A glutamate on a strand, sharing its surroundings with a histidine and two leucines, sets an acidic group amid the packing surfaces of this site. The target is a MurNAc-LAA domain-containing protein from Bacillaceae, and the binder is an 88-residue minibinder.

Target sequence: MSKEIVVVIDFGHGLPDPGAVKYGQEYQYAASIGREIAKRLPDNVKVIFTRTSDKALNEDKGQDLAARCAISNKSGATIFVSIHLNAGGGTGYETLVYSPNEEANIVHEEIKKVLDQYGITDRKIKVRKDLAVLKGTNATALLLEMGFIDNKKDMELLNNQTYFNALCQATADGIAKAVGVASKTTKAAATIPGKYRVFTGVFDSKESAEEAAALIKEKVGLNPFIRKEE

Starting binder: MTLEEKRILYKGASAFYHAVRDVDLDKLTVEEVVEAMLAFVENGGKPSFGKNVPLALTEKQREIFKRIVKGFSEEEREKLVEWLKNYR

All structures and binding outcomes here are computed, not measured. Each variant makes replacements in the incumbent, the best binder so far.

## Variant 1: P54T

Q: Before ordering P54T, should we expect better or worse binding than the incumbent's?

A: Neither; predicted binding is about the same. The binder's loop residue Pro54 rests against target Lys22 and Asp150. Threonine adds a hydrogen bond to Lys22 but leaves Asp150, perhaps an even trade. The starting design stays.

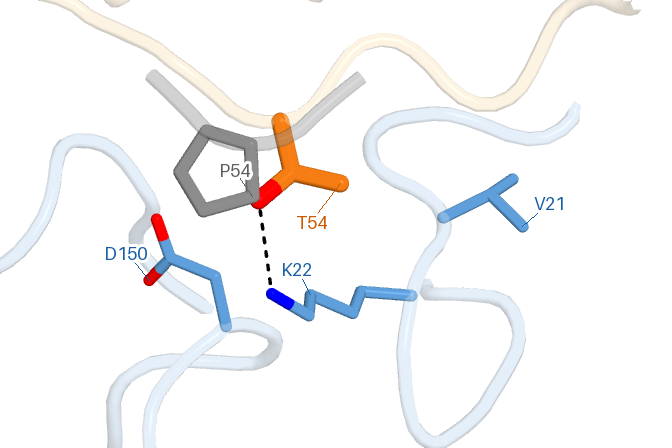
P54T is shown with the old side chain gray, the new one orange, and target Val21, Lys22 and Asp150 blue. These views use one predicted model apiece and draw its polar contacts as dashes; the description keeps to bonds found in a majority of the models.

## Variant 2: R21H and R88M

Q: How do R21H and R88M look for binding?

A: Unremarkable, with predicted binding about unchanged, so neither is kept. In the binder's loops, His21 loses arginine's hydrogen bond to target Asn86. Met88 preserves packing against target His84, Leu131 and Leu143 but gives up the salt bridge to Glu145. A new hydrogen bond from binder Lys51 to the backbone of target Gly88 may help compensate.

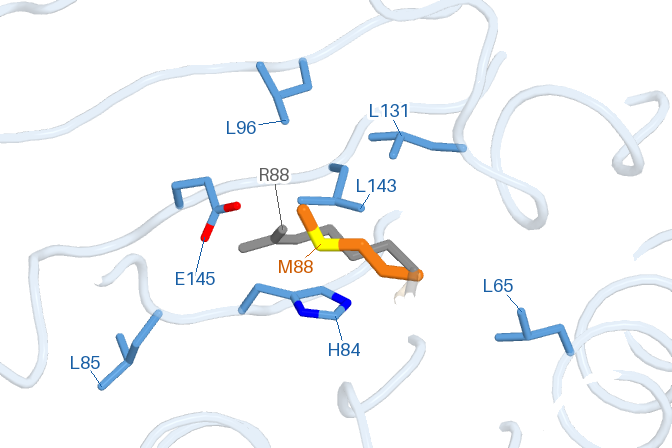
R88M is shown among target His84, Leu131, Leu143 and Glu145.

## Variant 3: K11T and R88Y

Q: Would K11T with R88Y bind more weakly than the incumbent, or more strongly?

A: Much more strongly, by prediction, and both are carried forward. Binder position 11, in helix 1, touches target Val21 before and after. Binder Tyr88 retains arginine's packing, replaces the salt bridge to target Glu145 with a hydrogen bond, and extends backbone hydrogen bonding from target Ala132 to Val133 as well. Elsewhere, binder Arg21 bonds to the backbone of target Ala87, and binder Trp83 meets target Asp17. A ring with a polar tip plausibly suits the leucines and glutamate, but neither replacement is tested alone.

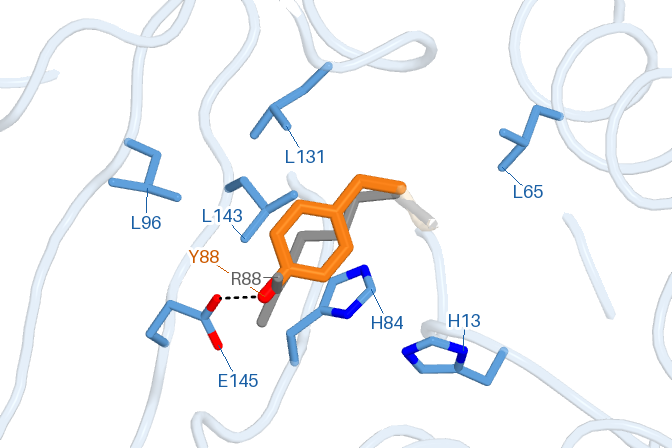
R88Y is shown among target His84, Leu131, Leu143 and Glu145.

## Variant 4: N86H

Q: Following N86H, how does the binder compare with the incumbent?

A: It is predicted to bind far worse and is dropped. Binder Asn86, in helix 4, only grazes target Lys61 and Leu65, whereas histidine lies against Asp130. Binder Arg21 gains salt bridges, but helix 1 loses contacts with target Pro16, Gly19 and Val21, suggesting an unfavorable shift in how the binder sits.

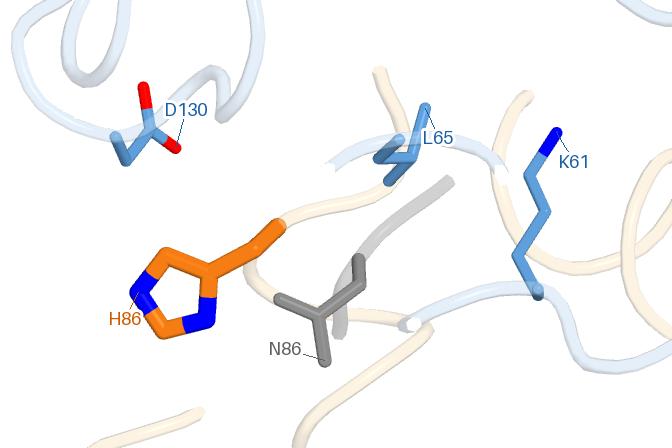
N86H is shown with target Lys61, Leu65 and Asp130.

## Variant 5: R7I and Y87N

Q: Does R7I with Y87N enhance binding?

A: No, it greatly reduces predicted binding, and the incumbent stands. In helix 1, binder Ile7 exchanges arginine's hydrogen bond to target Gln25 for packing against Pro16 and Pro18. Binder Asn87 touches target Leu65, abandoning tyrosine's contact with His13 and backbone hydrogen bond to Lys61. Either replacement could be responsible.

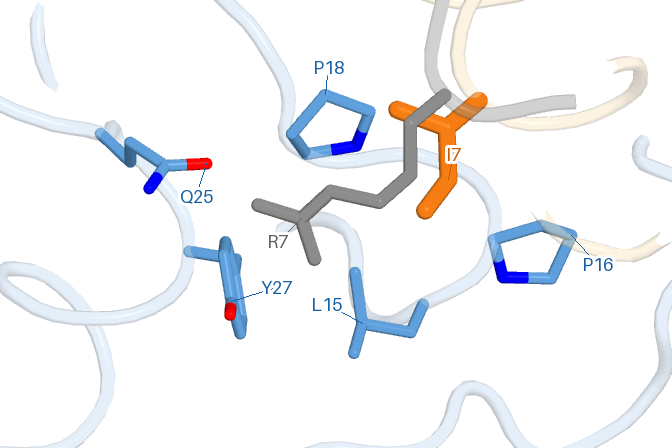
R7I is shown with target Leu15, Pro16, Pro18 and Gln25.

## Variant 6: L3F

Q: If we order L3F, should we expect better or worse binding?

A: Worse; predicted binding drops, so leucine stays. Binder Leu3, in helix 1, touches target Pro16, and phenylalanine reaches Leu15 too. However, binder Thr11, Arg21 and Trp83 lose contacts with target Val21, Ala87 and Asp17, respectively. The larger ring may gain local packing at the expense of the wider fit.

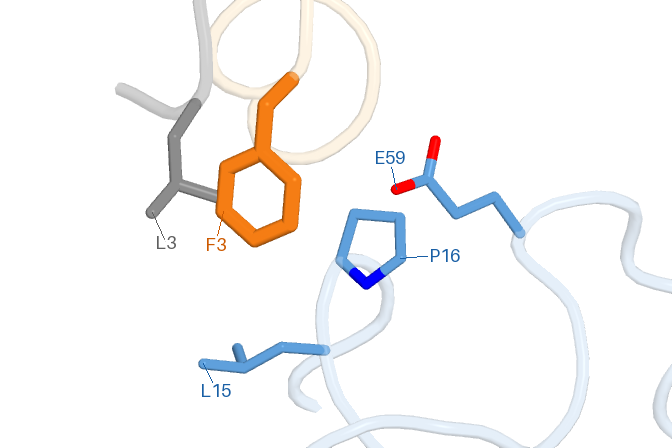
L3F is shown with target Leu15, Pro16 and Glu59.

## Variant 7: A56F and Y88F

Q: How does A56F with Y88F look for binding?

A: Very poor; predicted binding deteriorates sharply, and neither is kept. In the incumbent, loop residue Ala56 touches target Val21, and Tyr88 hydrogen-bonds to target Glu145. The variant cannot be placed reliably, so its contacts are unknown. Crowding at binder position 56 and loss of the tyrosine hydroxyl are both possible causes.

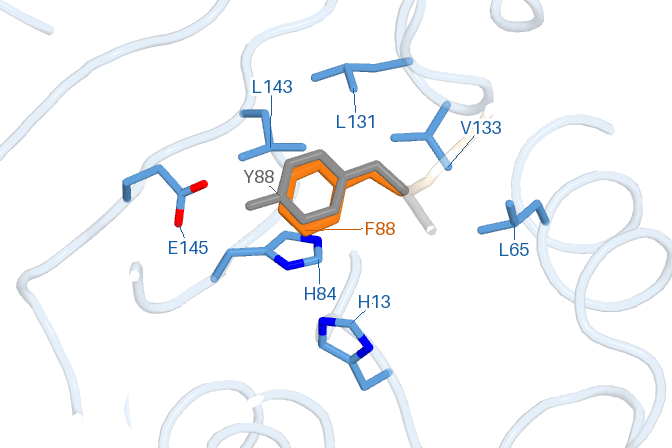
Y88F is shown among target His84, Leu131, Leu143 and Glu145.

## Variant 8: S14L

Q: Would S14L make binding weaker or stronger?

A: Weaker, the prediction says, so serine stays. From helix 1, binder Ser14 hydrogen-bonds to the backbone of target Gly19 and Ala20. Leucine packs against both, and against target His13, but its side chain cannot form those bonds. This stretch of backbone seems to prefer a small polar partner.

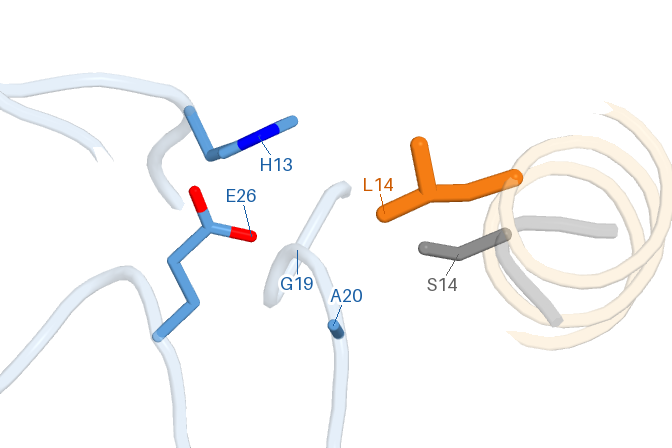
S14L is shown with target His13, Gly19, Ala20 and Glu26.

## Variant 9: Y10F and S14R

Q: Following Y10F and S14R, how does binding compare with the incumbent's?

A: It is predicted to be far worse, and both are discarded. Binder Tyr10 normally lies against target Pro16 and Asp17, one helical turn from binder Ser14. The pair removes both hydroxyls and adds a long, charged side chain. With no dependable model of the complex, contacts cannot explain the decline.

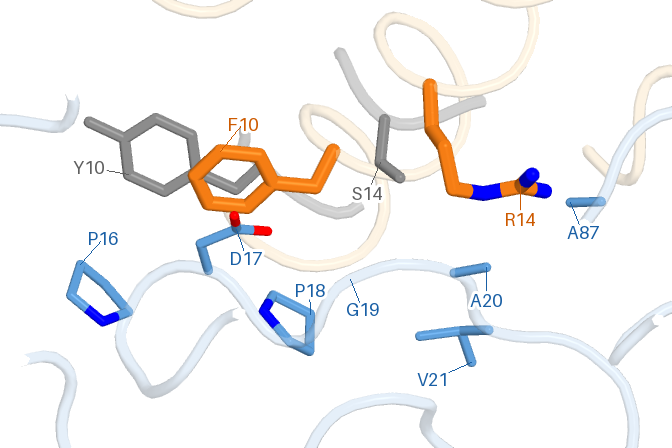
Y10F and S14R are shown with target Pro16, Asp17, Gly19 and Ala20.

## Variant 10: H18N

Q: Does H18N enhance binding?

A: No, it reduces predicted binding and is not kept. Binder position 18, in helix 1, meets target Ala87 with either side chain, while binder Thr11 loses touch with target Val21. The smaller, polar amide may offer alanine a poorer packing surface than a ring does.

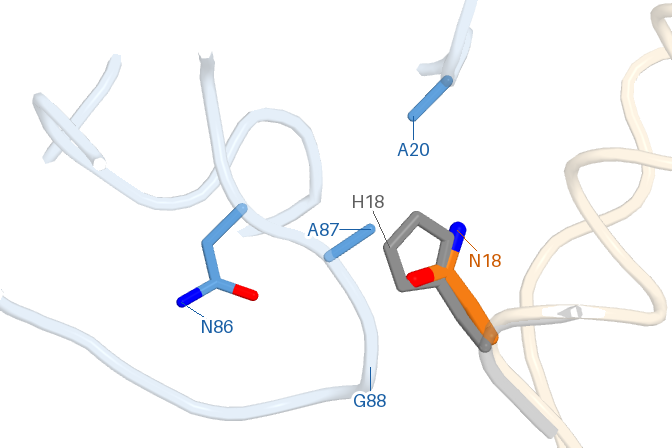
H18N is shown with target Ala20, Asn86, Ala87 and Gly88.

## Variant 11: R7D and Y88A

Q: Would ordering R7D with Y88A get us a better or worse binder?

A: Much worse; predicted binding falls steeply, and the incumbent remains. No trustworthy bound arrangement emerges. Alanine removes the binder ring that lay against target His84, Leu131 and Leu143, while aspartate reverses the charge of a residue that touched target Leu15. Their effects cannot be separated.

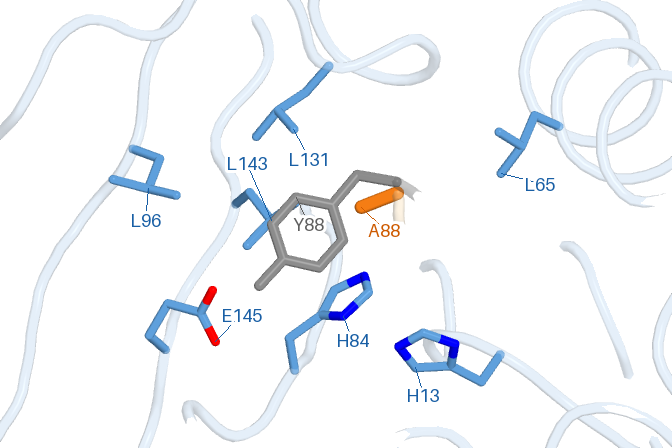
Y88A is shown among target His84, Leu131, Leu143 and Glu145.

## Variant 12: P54K and K79R

Q: How do P54K and K79R look for binding?

A: Very poor, with a large predicted loss, so both are dropped. Binder Lys54 keeps proline's contact with target Lys22 but loses Asp150. In helix 4, binder Arg79 forfeits lysine's salt bridge to target Asp60 and finds no stable partner. Repulsion between the neighboring lysines and the missing bridge could each contribute.

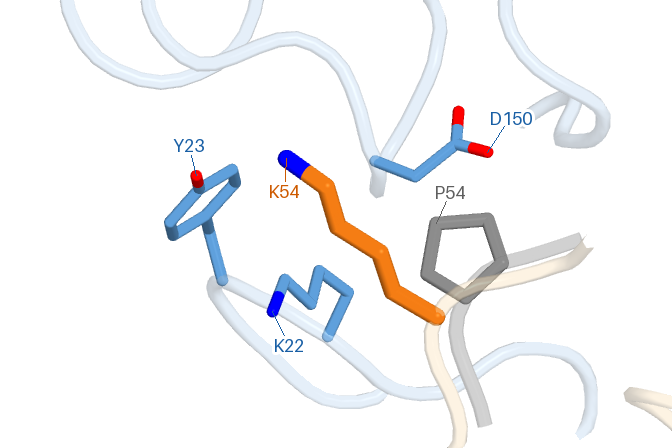
P54K is shown with target Lys22, Tyr23 and Asp150.

## Variant 13: Y10L and K79R

Q: Would Y10L with K79R bind more weakly or more strongly?

A: More weakly, as modelled, and neither is adopted. Binder Leu10 still covers target Pro16 and Asp17, but the salt bridge to target Asp60 disappears again, and binder Tyr88 loses its backbone bond with target Ala132. Appearing in two setbacks makes K79R a suspect, though it is never isolated.

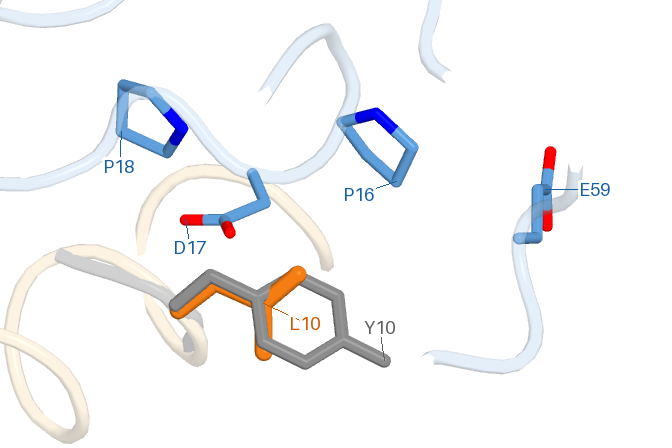
Y10L is shown with target Pro16, Asp17, Pro18 and Glu59.

## Variant 14: H18F

Q: Following H18F, how does the binder compare with the incumbent?

A: It is predicted to bind better and becomes the incumbent. Binder Phe18 rests on target Ala87 just as histidine does, so the contacts alone do not explain the gain. With asparagine worse and phenylalanine better, a reasonable inference is that alanine's methyl group favors a broad, nonpolar partner.

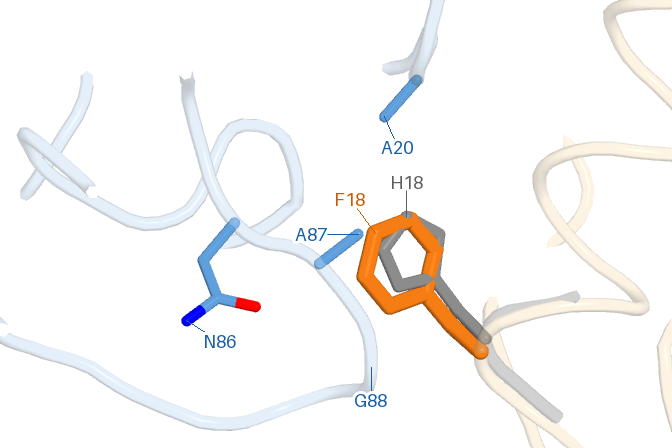
H18F is shown with target Ala20, Asn86, Ala87 and Gly88.

## Variant 15: R7V

Q: Does R7V enhance binding?

A: Yes, it enhances predicted binding and is carried forward. Binder Arg7 touches target Leu15 and hydrogen-bonds to Gln25; valine instead sits against target Pro16. Binder Lys51 also gains packing on target Gly88. A compact nonpolar group may suit the proline ring. Similar isoleucine fared badly alongside Y87N, which casts suspicion on Y87N without proving it responsible.

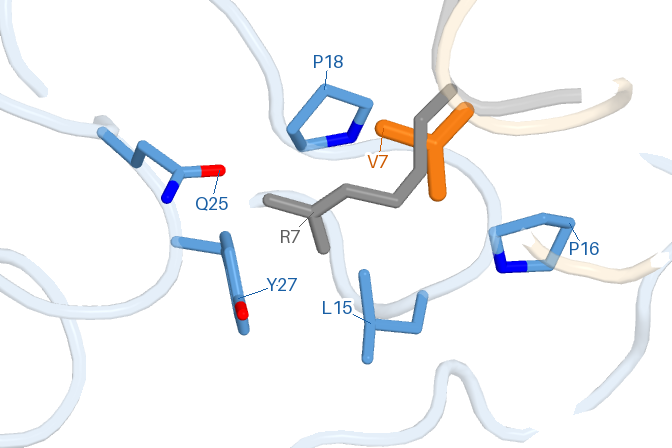
R7V is shown with target Leu15, Pro16, Pro18 and Gln25.

## Variant 16: W83K

Q: Considering an order for W83K, should we expect better or worse binding?

A: Far worse; predicted binding drops sharply, so tryptophan stays. Binder Trp83, in helix 4, spans target Asp17 and Lys61. Lysine keeps the Lys61 contact and forms a salt bridge with target Asp60, but loses Asp17. The new charge pair apparently cannot make up for the broad aromatic surface.

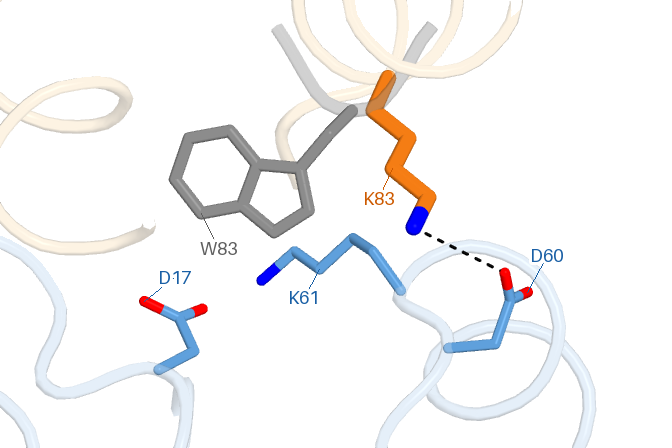
W83K is shown with target Asp17, Asp60 and Lys61.

## The resulting design

The best design carries R7V, K11T, H18F and R88Y. It is predicted to bind far better than the start, and its interface is modelled with confidence.

Final binder: MTLEEKVILYTGASAFYFAVRDVDLDKLTVEEVVEAMLAFVENGGKPSFGKNVPLALTEKQREIFKRIVKGFSEEEREKLVEWLKNYY

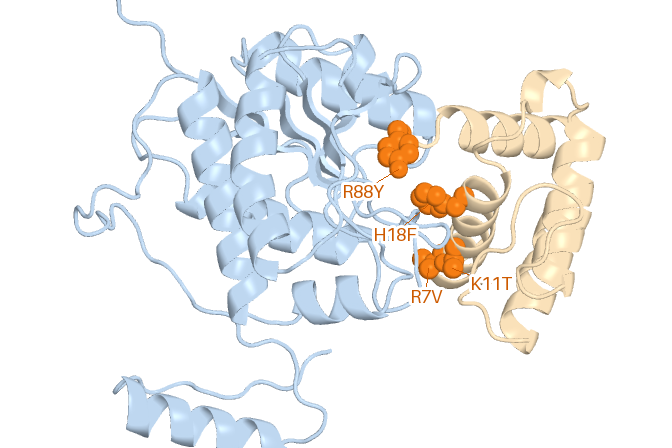
The whole final complex is shown with the target pale blue, the binder pale orange, and side chains that differ from the start as orange spheres.

## What this target wants

At the binder's C-terminal end, the predictions favor aromatic residues. Tyr88 offers a ring to target His84, Leu131 and Leu143 and a hydrogen bond to Glu145, while binder Tyr87 meets target His13, although the evidence for both comes from paired replacements. Binder Trp83 supplies a broad face for target Asp17 and Lys61.

Along the binder's helix 1, they favor Leu3, compact Val7 and Tyr10 against target Pro16, small polar Ser14 against the backbone of target Gly19 and Ala20, and nonpolar Phe18 against target Ala87.

They disfavor extra bulk at binder positions 3 and 14, asparagine at 18, lysine at 83 and histidine at 86. Less directly, they support keeping binder Ala56 small, retaining Lys79 and avoiding lysine at 54. A new contact, even a salt bridge, can accompany worse predicted binding when established packing or backbone hydrogen bonds are lost.